# Designing a minibinder against an Aquimarina DinB family protein

The target is a DinB family protein from Aquimarina.

Target sequence: MKTNIEESIIKLEEVFDGEPWFGTSIIKSLKQIPVKFWNKKLEKGSHTIAALVYHSIDWRRFVIEKIKNNRAFTIELNSEQDWRKNIVILYTEKEKEKVINELVETQNVICALLAEKPDSWLQEQVSGASYINEYMIQGVLQHDVYHLGQINMIHSRLK

Starting binder sequence: SFEELRQKVREFAARPASPETIAQIKAFYDDVYEAYLSSDDPEDTRELDEIQDELTDILQKFEQ

Predicted starting complex, target first:
Amino acid sequence: MKTNIEESIIKLEEVFDGEPWFGTSIIKSLKQIPVKFWNKKLEKGSHTIAALVYHSIDWRRFVIEKIKNNRAFTIELNSEQDWRKNIVILYTEKEKEKVINELVETQNVICALLAEKPDSWLQEQVSGASYINEYMIQGVLQHDVYHLGQINMIHSRLK
Amino acid sequence: SFEELRQKVREFAARPASPETIAQIKAFYDDVYEAYLSSDDPEDTRELDEIQDELTDILQKFEQ
Repeated sequence: MKTNIEESIIKLEEVFDGEPWFGTSIIKSLKQIPVKFWNKKLEKGSHTIAALVYHSIDWRRFVIEKIKNNRAFTIELNSEQDWRKNIVILYTEKEKEKVINELVETQNVICALLAEKPDSWLQEQVSGASYINEYMIQGVLQHDVYHLGQINMIHSRLK
Repeated sequence: SFEELRQKVREFAARPASPETIAQIKAFYDDVYEAYLSSDDPEDTRELDEIQDELTDILQKFEQ
């Protein structure tokens, strides 16, 4: 029998590097998109694939800090912590792979930390926030699917 | 002008790989990228995009 924590991990893994019902996982999509598309924009002022990936990494690090009970750690909406203004240009596939490895590391840490939690933790308040841990973890899954859709749309329009 | 930029791309492509040449190509890429991000003209955007693609190809080859 699977716990609610185990179910949360399975759902996150399915979208991240598994075989989600809707098609291609995050990691498979990112590896298949050549680096030259990661720096390009659809329109002036739009987010690039690189910006979306760094945004995902930064918010996953927020989640990691909250699972570790870092009460003080926050990301202000529309701030530099939310959306990096000075995105590092990714010149080569090797540099792209380093960014993908950063994202993978956040997944490994999140899943390892969750695996240590009892189911009752999901109903506990997020330290320094007004919502419970279950809401935050479901939010990671929703955020992953949301930005994966944006990433694939950008690539489809640029290629 | 775009012809001047494309001439620089050809000059970089002809150089042997070295850490100095790679750094110079990245610096040039950054200048082209700044122009690309700030461009309002679709033709200019396309031209700058193509130049970036060529520079990426050179850098990929040099990392082999």

Every structure and outcome here is a prediction, and none rests on a binding measurement.

## L5M + S38A + E63D

Binder Leu5 makes no lasting target contact, Ser38 grazes target Lys44, and Glu63 hydrogen-bonds to target Thr92 near the like-charged Glu95. What happens when all three change?

The set is predicted to be tolerated, with no clear gain, so the starting design remains the parent for the next candidate. Met5 and Ala38 contribute as little as their predecessors. Asp63 keeps the hydrogen bond and also touches target Lys94, suggesting that either acid can serve here.

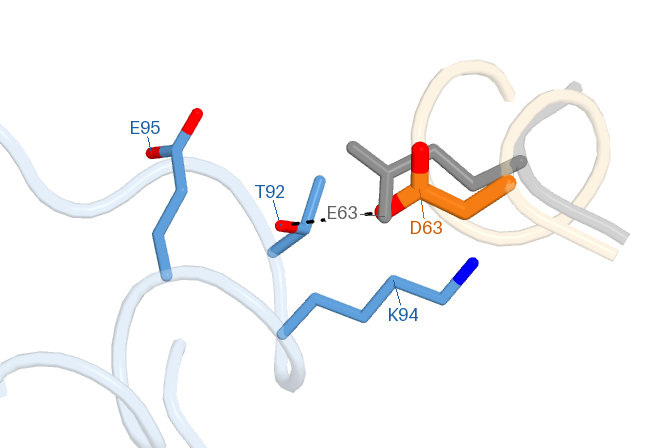
E63D beside target Thr92, Lys94 and Glu95, with the old side chain gray, the new one orange and target residues blue. These views use one predicted model apiece and draw its polar contacts as dashes; the text follows the consensus of the predictions, so the two can differ.

## S38E

Binder Ser38, at the end of helix 2, only brushes target Lys44. What does a longer, acidic side chain do there?

Computed binding goes up, and this candidate becomes the parent. Glu38 forms a salt bridge with that lysine, the likely source of the gain. Nearby, the backbone of binder Ser39 gains a hydrogen bond to target Lys41, while binder Leu37 loosens from it.

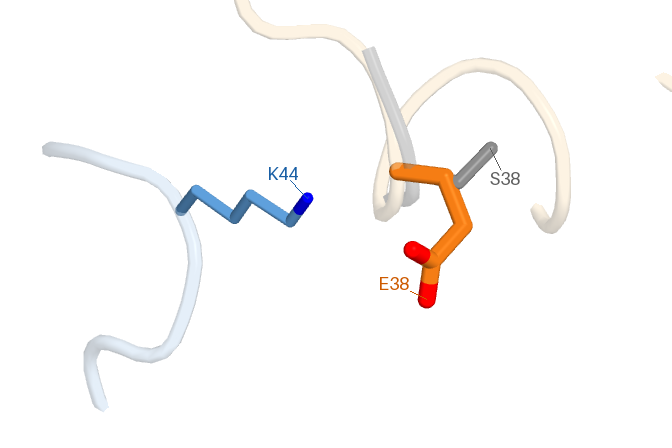
S38E with target Lys44.

## Y29V + L37V + S39R

Binder Tyr29 hydrogen-bonds to target Asn39 and rests against Ile89 and Tyr91. Binder Leu37 skims target Lys41 and Lys44, and Ser39 has its backbone bond to Lys41. How do two valines and an arginine fare?

They are predicted to be severely damaging. Val29 retains the nonpolar contacts but has no hydroxyl for the hydrogen bond, Val37 stays marginal, and Arg39 loses the backbone bond while bringing positive charge toward the target's lysines. Any of these could contribute.

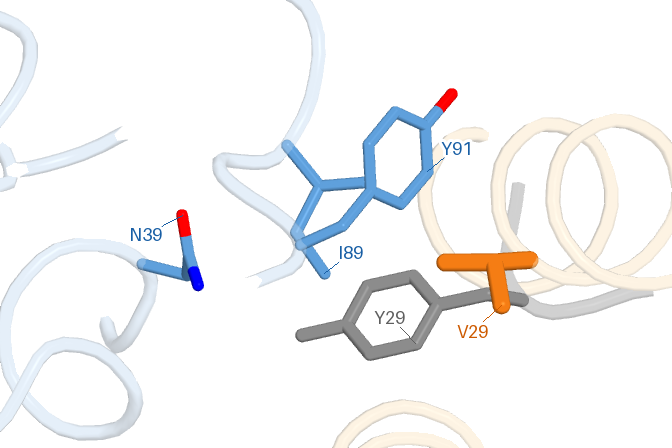
Y29V with target Asn39, Ile89 and Tyr91.

## K26M + Y36K + D40R

Binder Lys26 lies against target Tyr91 and pairs with Glu95. Binder Tyr36 leans on target Lys40 and Lys41, hydrogen-bonding to the latter's backbone, and binder Asp40 pairs with target Lys44. What follows from replacing all three?

The candidate is far less likely to bind, by the model, and cannot be placed reliably on the target. Removing the partners for those salt bridges and adding positive charge beside a lysine-rich loop plausibly act together.

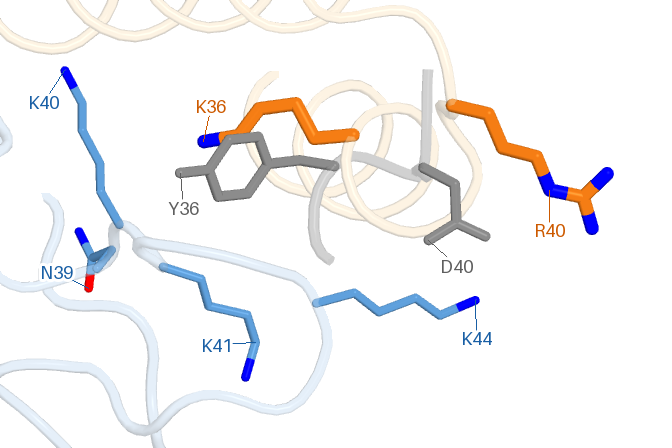
Y36K and D40R with target Asn39, Lys40, Lys41 and Lys44.

## D53Y

Binder Asp53, in helix 3, forms a salt bridge with target Lys40. Is an aromatic ring a fair trade for that charge?

Computed binding goes down. Tyr53 lies against target Lys36 and Lys40, and binder Thr56 gains a hydrogen bond to the backbone of target Tyr91. However, the salt bridge disappears, as does the backbone bond from binder Ser39. The charge appears to be worth more than the added packing.

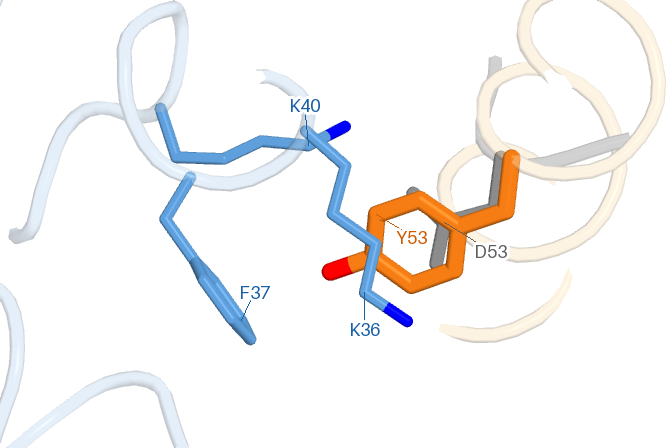
D53Y with target Lys36, Phe37 and Lys40.

## Y29D + Y33N + Y36D

Binder Tyr33 touches target Asn39 and Ile89 and hydrogen-bonds to the backbone of Asn39. With Tyr29 and Tyr36, it lines the face of helix 2 that meets the target. Can small polar residues stand in for all three rings?

The exchange is predicted to be very damaging, leaving no trustworthy bound arrangement. Although the target is rich in lysine here, extra acids apparently cannot replace the reach and broad surfaces of the tyrosines.

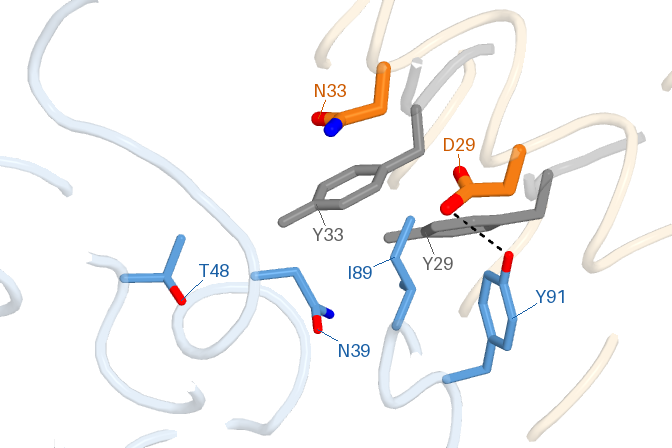
Y29D and Y33N with target Asn39, Thr48, Ile89 and Tyr91.

## Y36H + S39D + E63K

Binder Tyr36 and Ser39 both hydrogen-bond to target Lys41, while binder Glu63 bonds to target Thr92 and, in this parent, touches Lys94. What do histidine, aspartate and lysine make of these sites?

Computed binding goes down sharply. None of the new residues holds a lasting contact, and binder Asp49 loses its salt bridge to target Lys40. The smaller ring and the charge reversal beside target Lys94 are both suspects, but their effects cannot be separated.

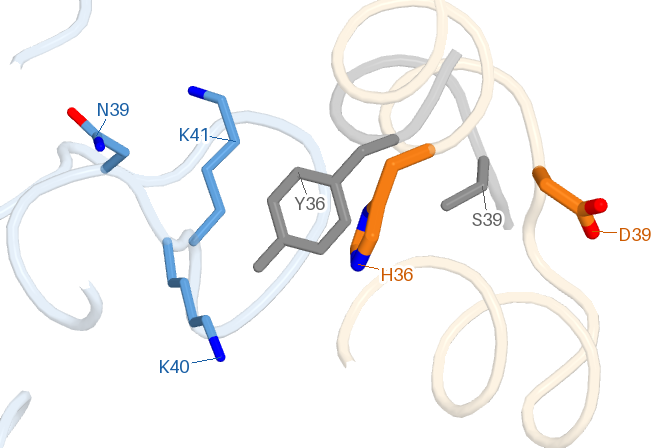
Y36H and S39D with target Asn39, Lys40 and Lys41.

## Q60H

Binder Gln60 sits against target Thr92 and Glu93 and hydrogen-bonds to the backbone of Glu93. Does histidine behave differently?

It is predicted to be tolerated, with essentially no change, and the parent stays. His60 packs less against Glu93 but preserves the backbone bond and the Thr92 contact, which may be what this position mainly supplies.

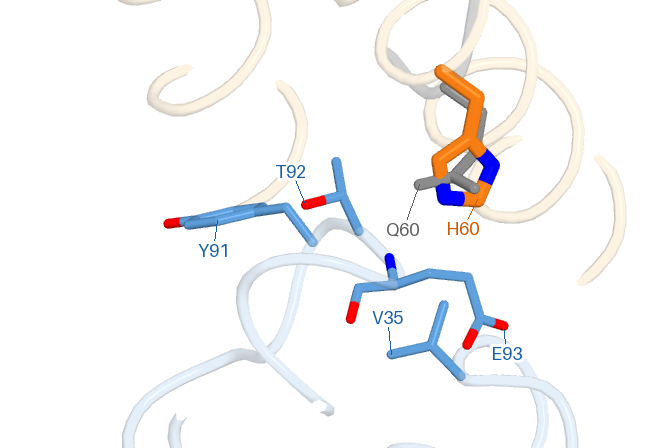
Q60H with target Val35, Tyr91, Thr92 and Glu93.

## Y36F + L37I + Q60A

Binder Tyr36 and Gln60 hydrogen-bond to the target backbone at Lys41 and Glu93, respectively, while binder Leu37 is peripheral. What if all three become purely nonpolar?

By the model, this candidate is much less likely to bind. Phe36 and Ala60 both disengage, and Ile37 only grazes target Lys44 and Ile87. Phenylalanine is tyrosine without its hydroxyl, so that group may help hold the ring in place, though the loss at position 60 could matter as much.

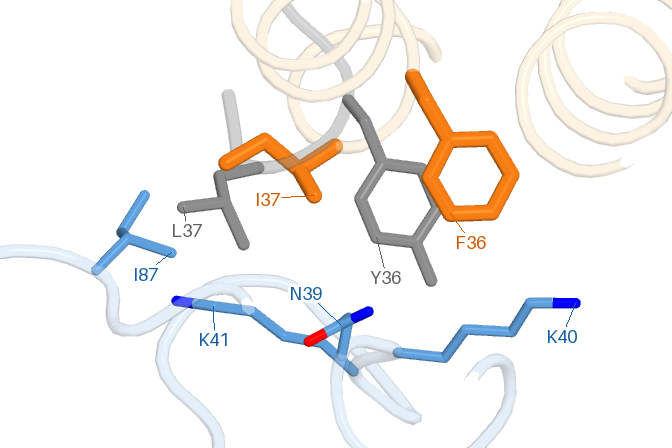
Y36F and L37I with target Asn39, Lys40, Lys41 and Ile87.

## Y33W

Binder Tyr33 fits against target Asn39 and Ile89, with a hydrogen bond to the Asn39 backbone. How does a larger ring system compare?

The substitution is predicted to be damaging. Trp33 keeps the hydrogen bond and the Ile89 contact but no longer packs against Asn39, and binder Ser39 loses its backbone bond. The extra bulk may shift how helix 2 sits.

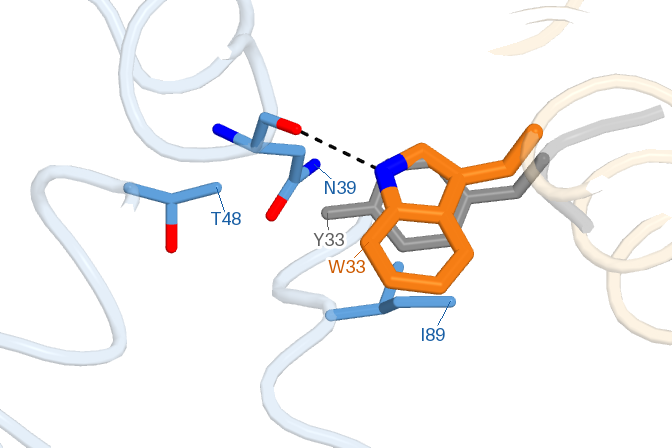
Y33W with target Asn39, Thr48 and Ile89.

## S39A

Binder Ser39, in the loop after helix 2, bonds to target Lys41 through its backbone. Does its side chain matter?

Alanine is predicted to be tolerated, though without a benefit that would displace the parent. The backbone bond fades while binder Leu37 settles against target Lys41. Either the contacts offset one another or the bond is worth little.

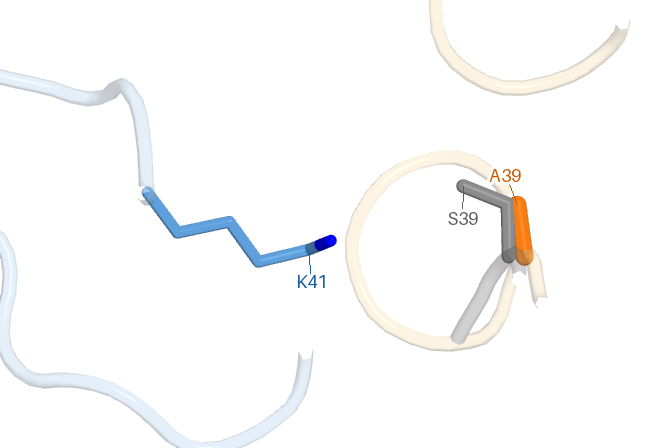
S39A with target Lys41.

## E38R + D49R + E63R

Binder Glu38 pairs with target Lys44, binder Asp49 pairs with target Lys40, and binder Glu63 touches target Thr92 and Lys94. What happens when each acid becomes arginine?

The candidate is far less likely to bind, by the model, which finds no dependable placement for it. Each site had an acid next to a target lysine, so turning attraction into repulsion is the probable cause, although no single reversal can be blamed.

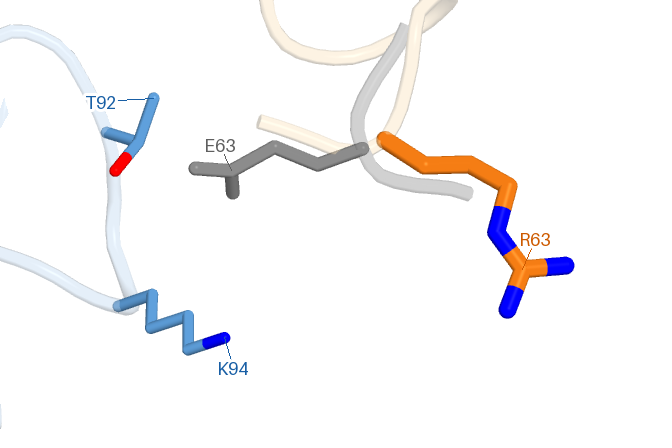
E63R with target Thr92 and Lys94.

## T21D + E38S + Q60D

Binder Thr21 has no regular target partner, Glu38 bridges to target Lys44, and Gln60 meets target Thr92 and Glu93. What comes of removing one acid and adding two elsewhere?

Computed binding goes down steeply. Asp21 makes no lasting contact, and Ser38 gives up the salt bridge, undoing the earlier gain. Asp60 retains the backbone hydrogen bond but places its charge close to target Glu93, which may add to the cost.

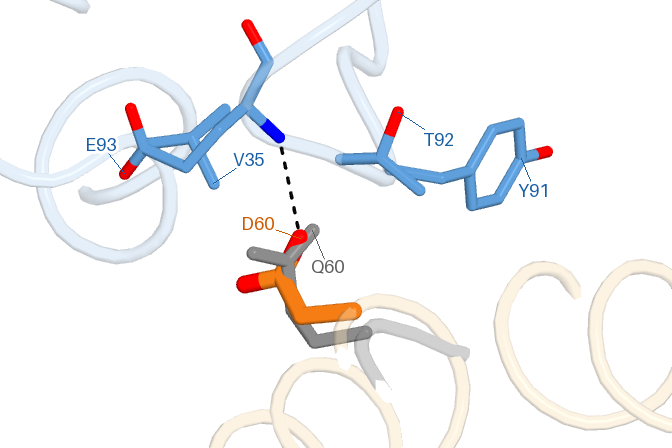
Q60D with target Val35, Tyr91, Thr92 and Glu93.

## Y33L + Y36K + L37F

Binder Tyr33 and Tyr36 bond to the target backbone at Asn39 and Lys41, with binder Leu37 at the margin. Can the helix exchange those rings for one at position 37?

The combination is predicted to be heavily damaging. Phe37 does lie against target Lys41, but Leu33 keeps only the contact with target Ile89, and Lys36 sits near the like-charged target Lys40. The new packing seems a poor return for the lost hydrogen bonds.

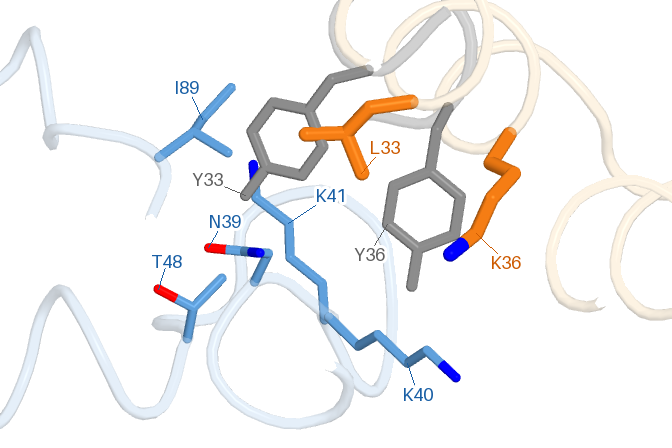
Y33L and Y36K with target Asn39, Lys40, Lys41, Thr48 and Ile89.

## E54S

Binder Glu54 belongs to helix 3 but has no lasting contact with the target. Does losing its charge make a difference?

Computed binding holds about level, and the parent is kept. Ser54 is equally uninvolved, which suggests that an acid's location matters more than its contribution to net charge.

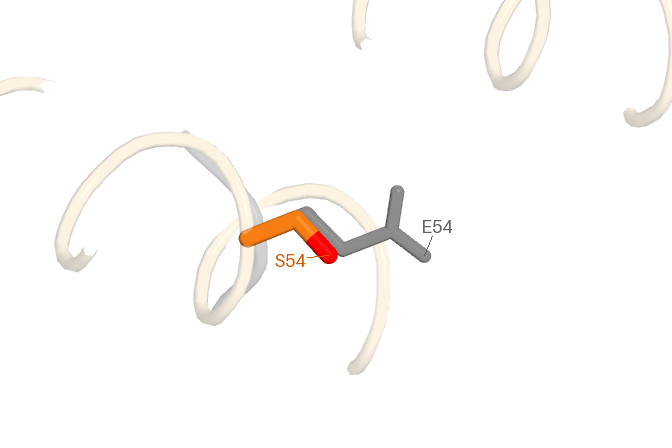
E54S, with no target residue near enough to be drawn.

## D49E

Binder Asp49 rests against target Lys40 and forms a salt bridge with it. What does one more methylene group do?

The substitution is predicted to be advantageous and is carried forward with S38E. Glu49 still touches Lys40 but no longer makes the salt bridge, while binder Tyr33 picks up target Ile87. These contacts do not clearly explain the gain. Glutamate's greater preference for helices is one possibility.

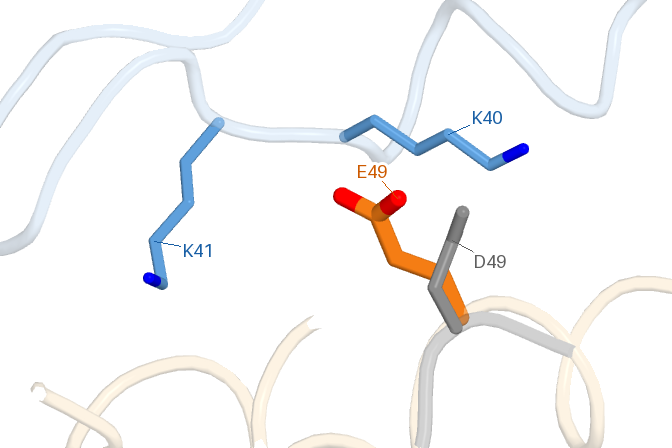
D49E with target Lys40 and Lys41.

## T21A + E54A + Q60E

Binder Thr21 and Glu54 have no regular target partners, whereas Gln60 touches target Thr92 and Glu93 and bonds to the Glu93 backbone. How do two alanines and a glutamate compare?

This candidate is more likely to bind, by the model, and becomes the parent. Glu60 preserves the glutamine's contacts, and neither alanine engages the target. Target Lys36 now touches binder Thr56 and forms a salt bridge with binder Asp57. Those additions, or helices steadied by alanine, could explain the gain, but no one substitution can take the credit.

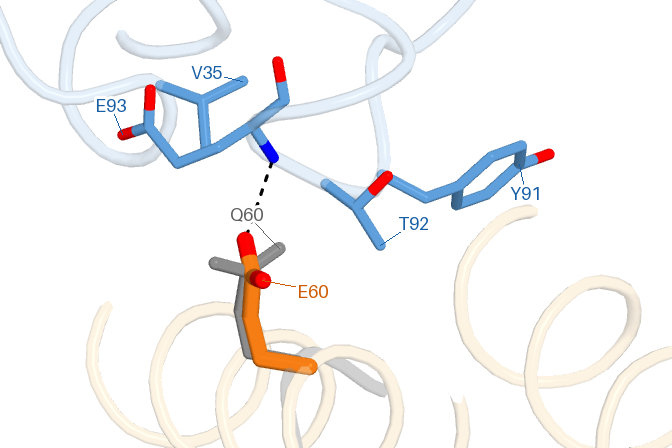
Q60E with target Val35, Tyr91, Thr92 and Glu93.

## S39E

Binder Ser39 still makes its backbone bond to target Lys41. What does another acid do beside the target's lysines?

It is predicted to be tolerated but brings no clear improvement, so it is not retained. Glu39 keeps the backbone bond and forms no salt bridge, while binder Asp40 loses its own to target Lys44. With binder acids already on either side, more charge may be redundant.

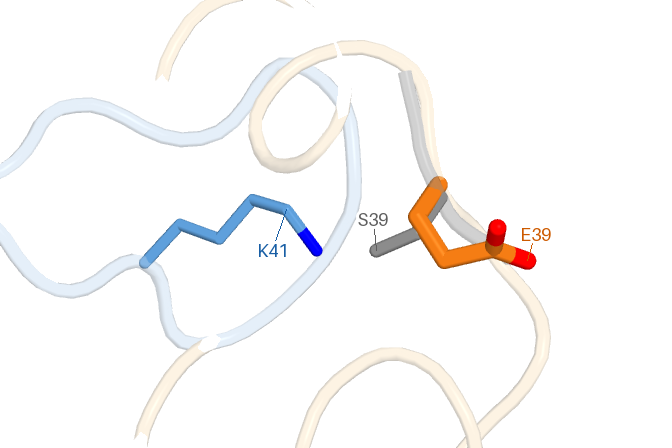
S39E with target Lys41.

## Y36I

Binder Tyr36 lies along target Lys40 and Lys41 and bonds to the Lys41 backbone. Can a branched, nonpolar side chain do the same job?

Computed binding goes down, and the parent stands. Ile36 makes no lasting contact, and binder Ser39 and Asp40 lose their bonds to target Lys41 and Lys44. Because this substitution is made alone, it gives the clearest sign that the tyrosine matters, probably by seating the neighboring loop as well as through its own contacts.

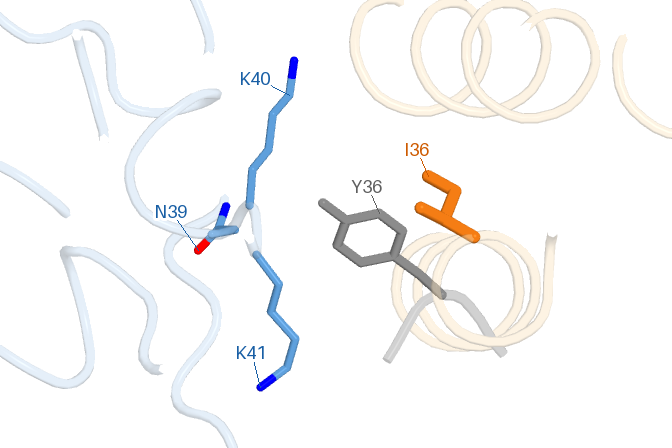
Y36I with target Asn39, Lys40 and Lys41.

## What this target wants from a binder

The best design carries T21A + S38E + D49E + E54A + Q60E. It is far more likely to bind than the starting design, by the model, and its interface is predicted with confidence.

Final binder sequence: SFEELRQKVREFAARPASPEAIAQIKAFYDDVYEAYLESDDPEDTRELEEIQDALTDILEKFEQ

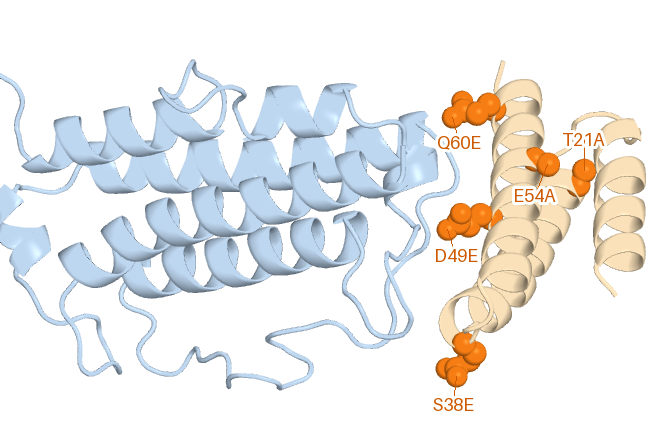
The final complex, with the target pale blue, the binder pale orange and side chains that differ from the start shown as orange spheres.

The predictions favor tyrosines at binder positions 29, 33 and 36, each combining packing with a hydrogen bond across target Asn39, Lys40, Lys41, Ile89 and Tyr91. Single substitutions support this at 33 and 36, while the evidence at 29 comes only from combinations. Binder Lys26, Asp30 and Leu59 surround target Tyr91, with Lys26 also pairing with target Glu95, though their individual worth is untested.

Around the tyrosines, the predictions favor acids that reach target lysines: binder Glu38 and Asp40 for Lys44, Glu49 and Asp53 for Lys40, and Asp57 for Lys36. Binder position 60 appears to want a polar side chain that can bond to the backbone of target Glu93, as glutamine, histidine and glutamate do. Aspartate makes that bond too, but appears only in a much poorer combination. Position 63 suits an acid that hydrogen-bonds to target Thr92, and positions 39 and 54 allow some freedom.

The changes to avoid, on these predictions, are positive charges facing the target's lysines, replacements for the tyrosines, and trading the salt bridge at binder position 53 for bulk.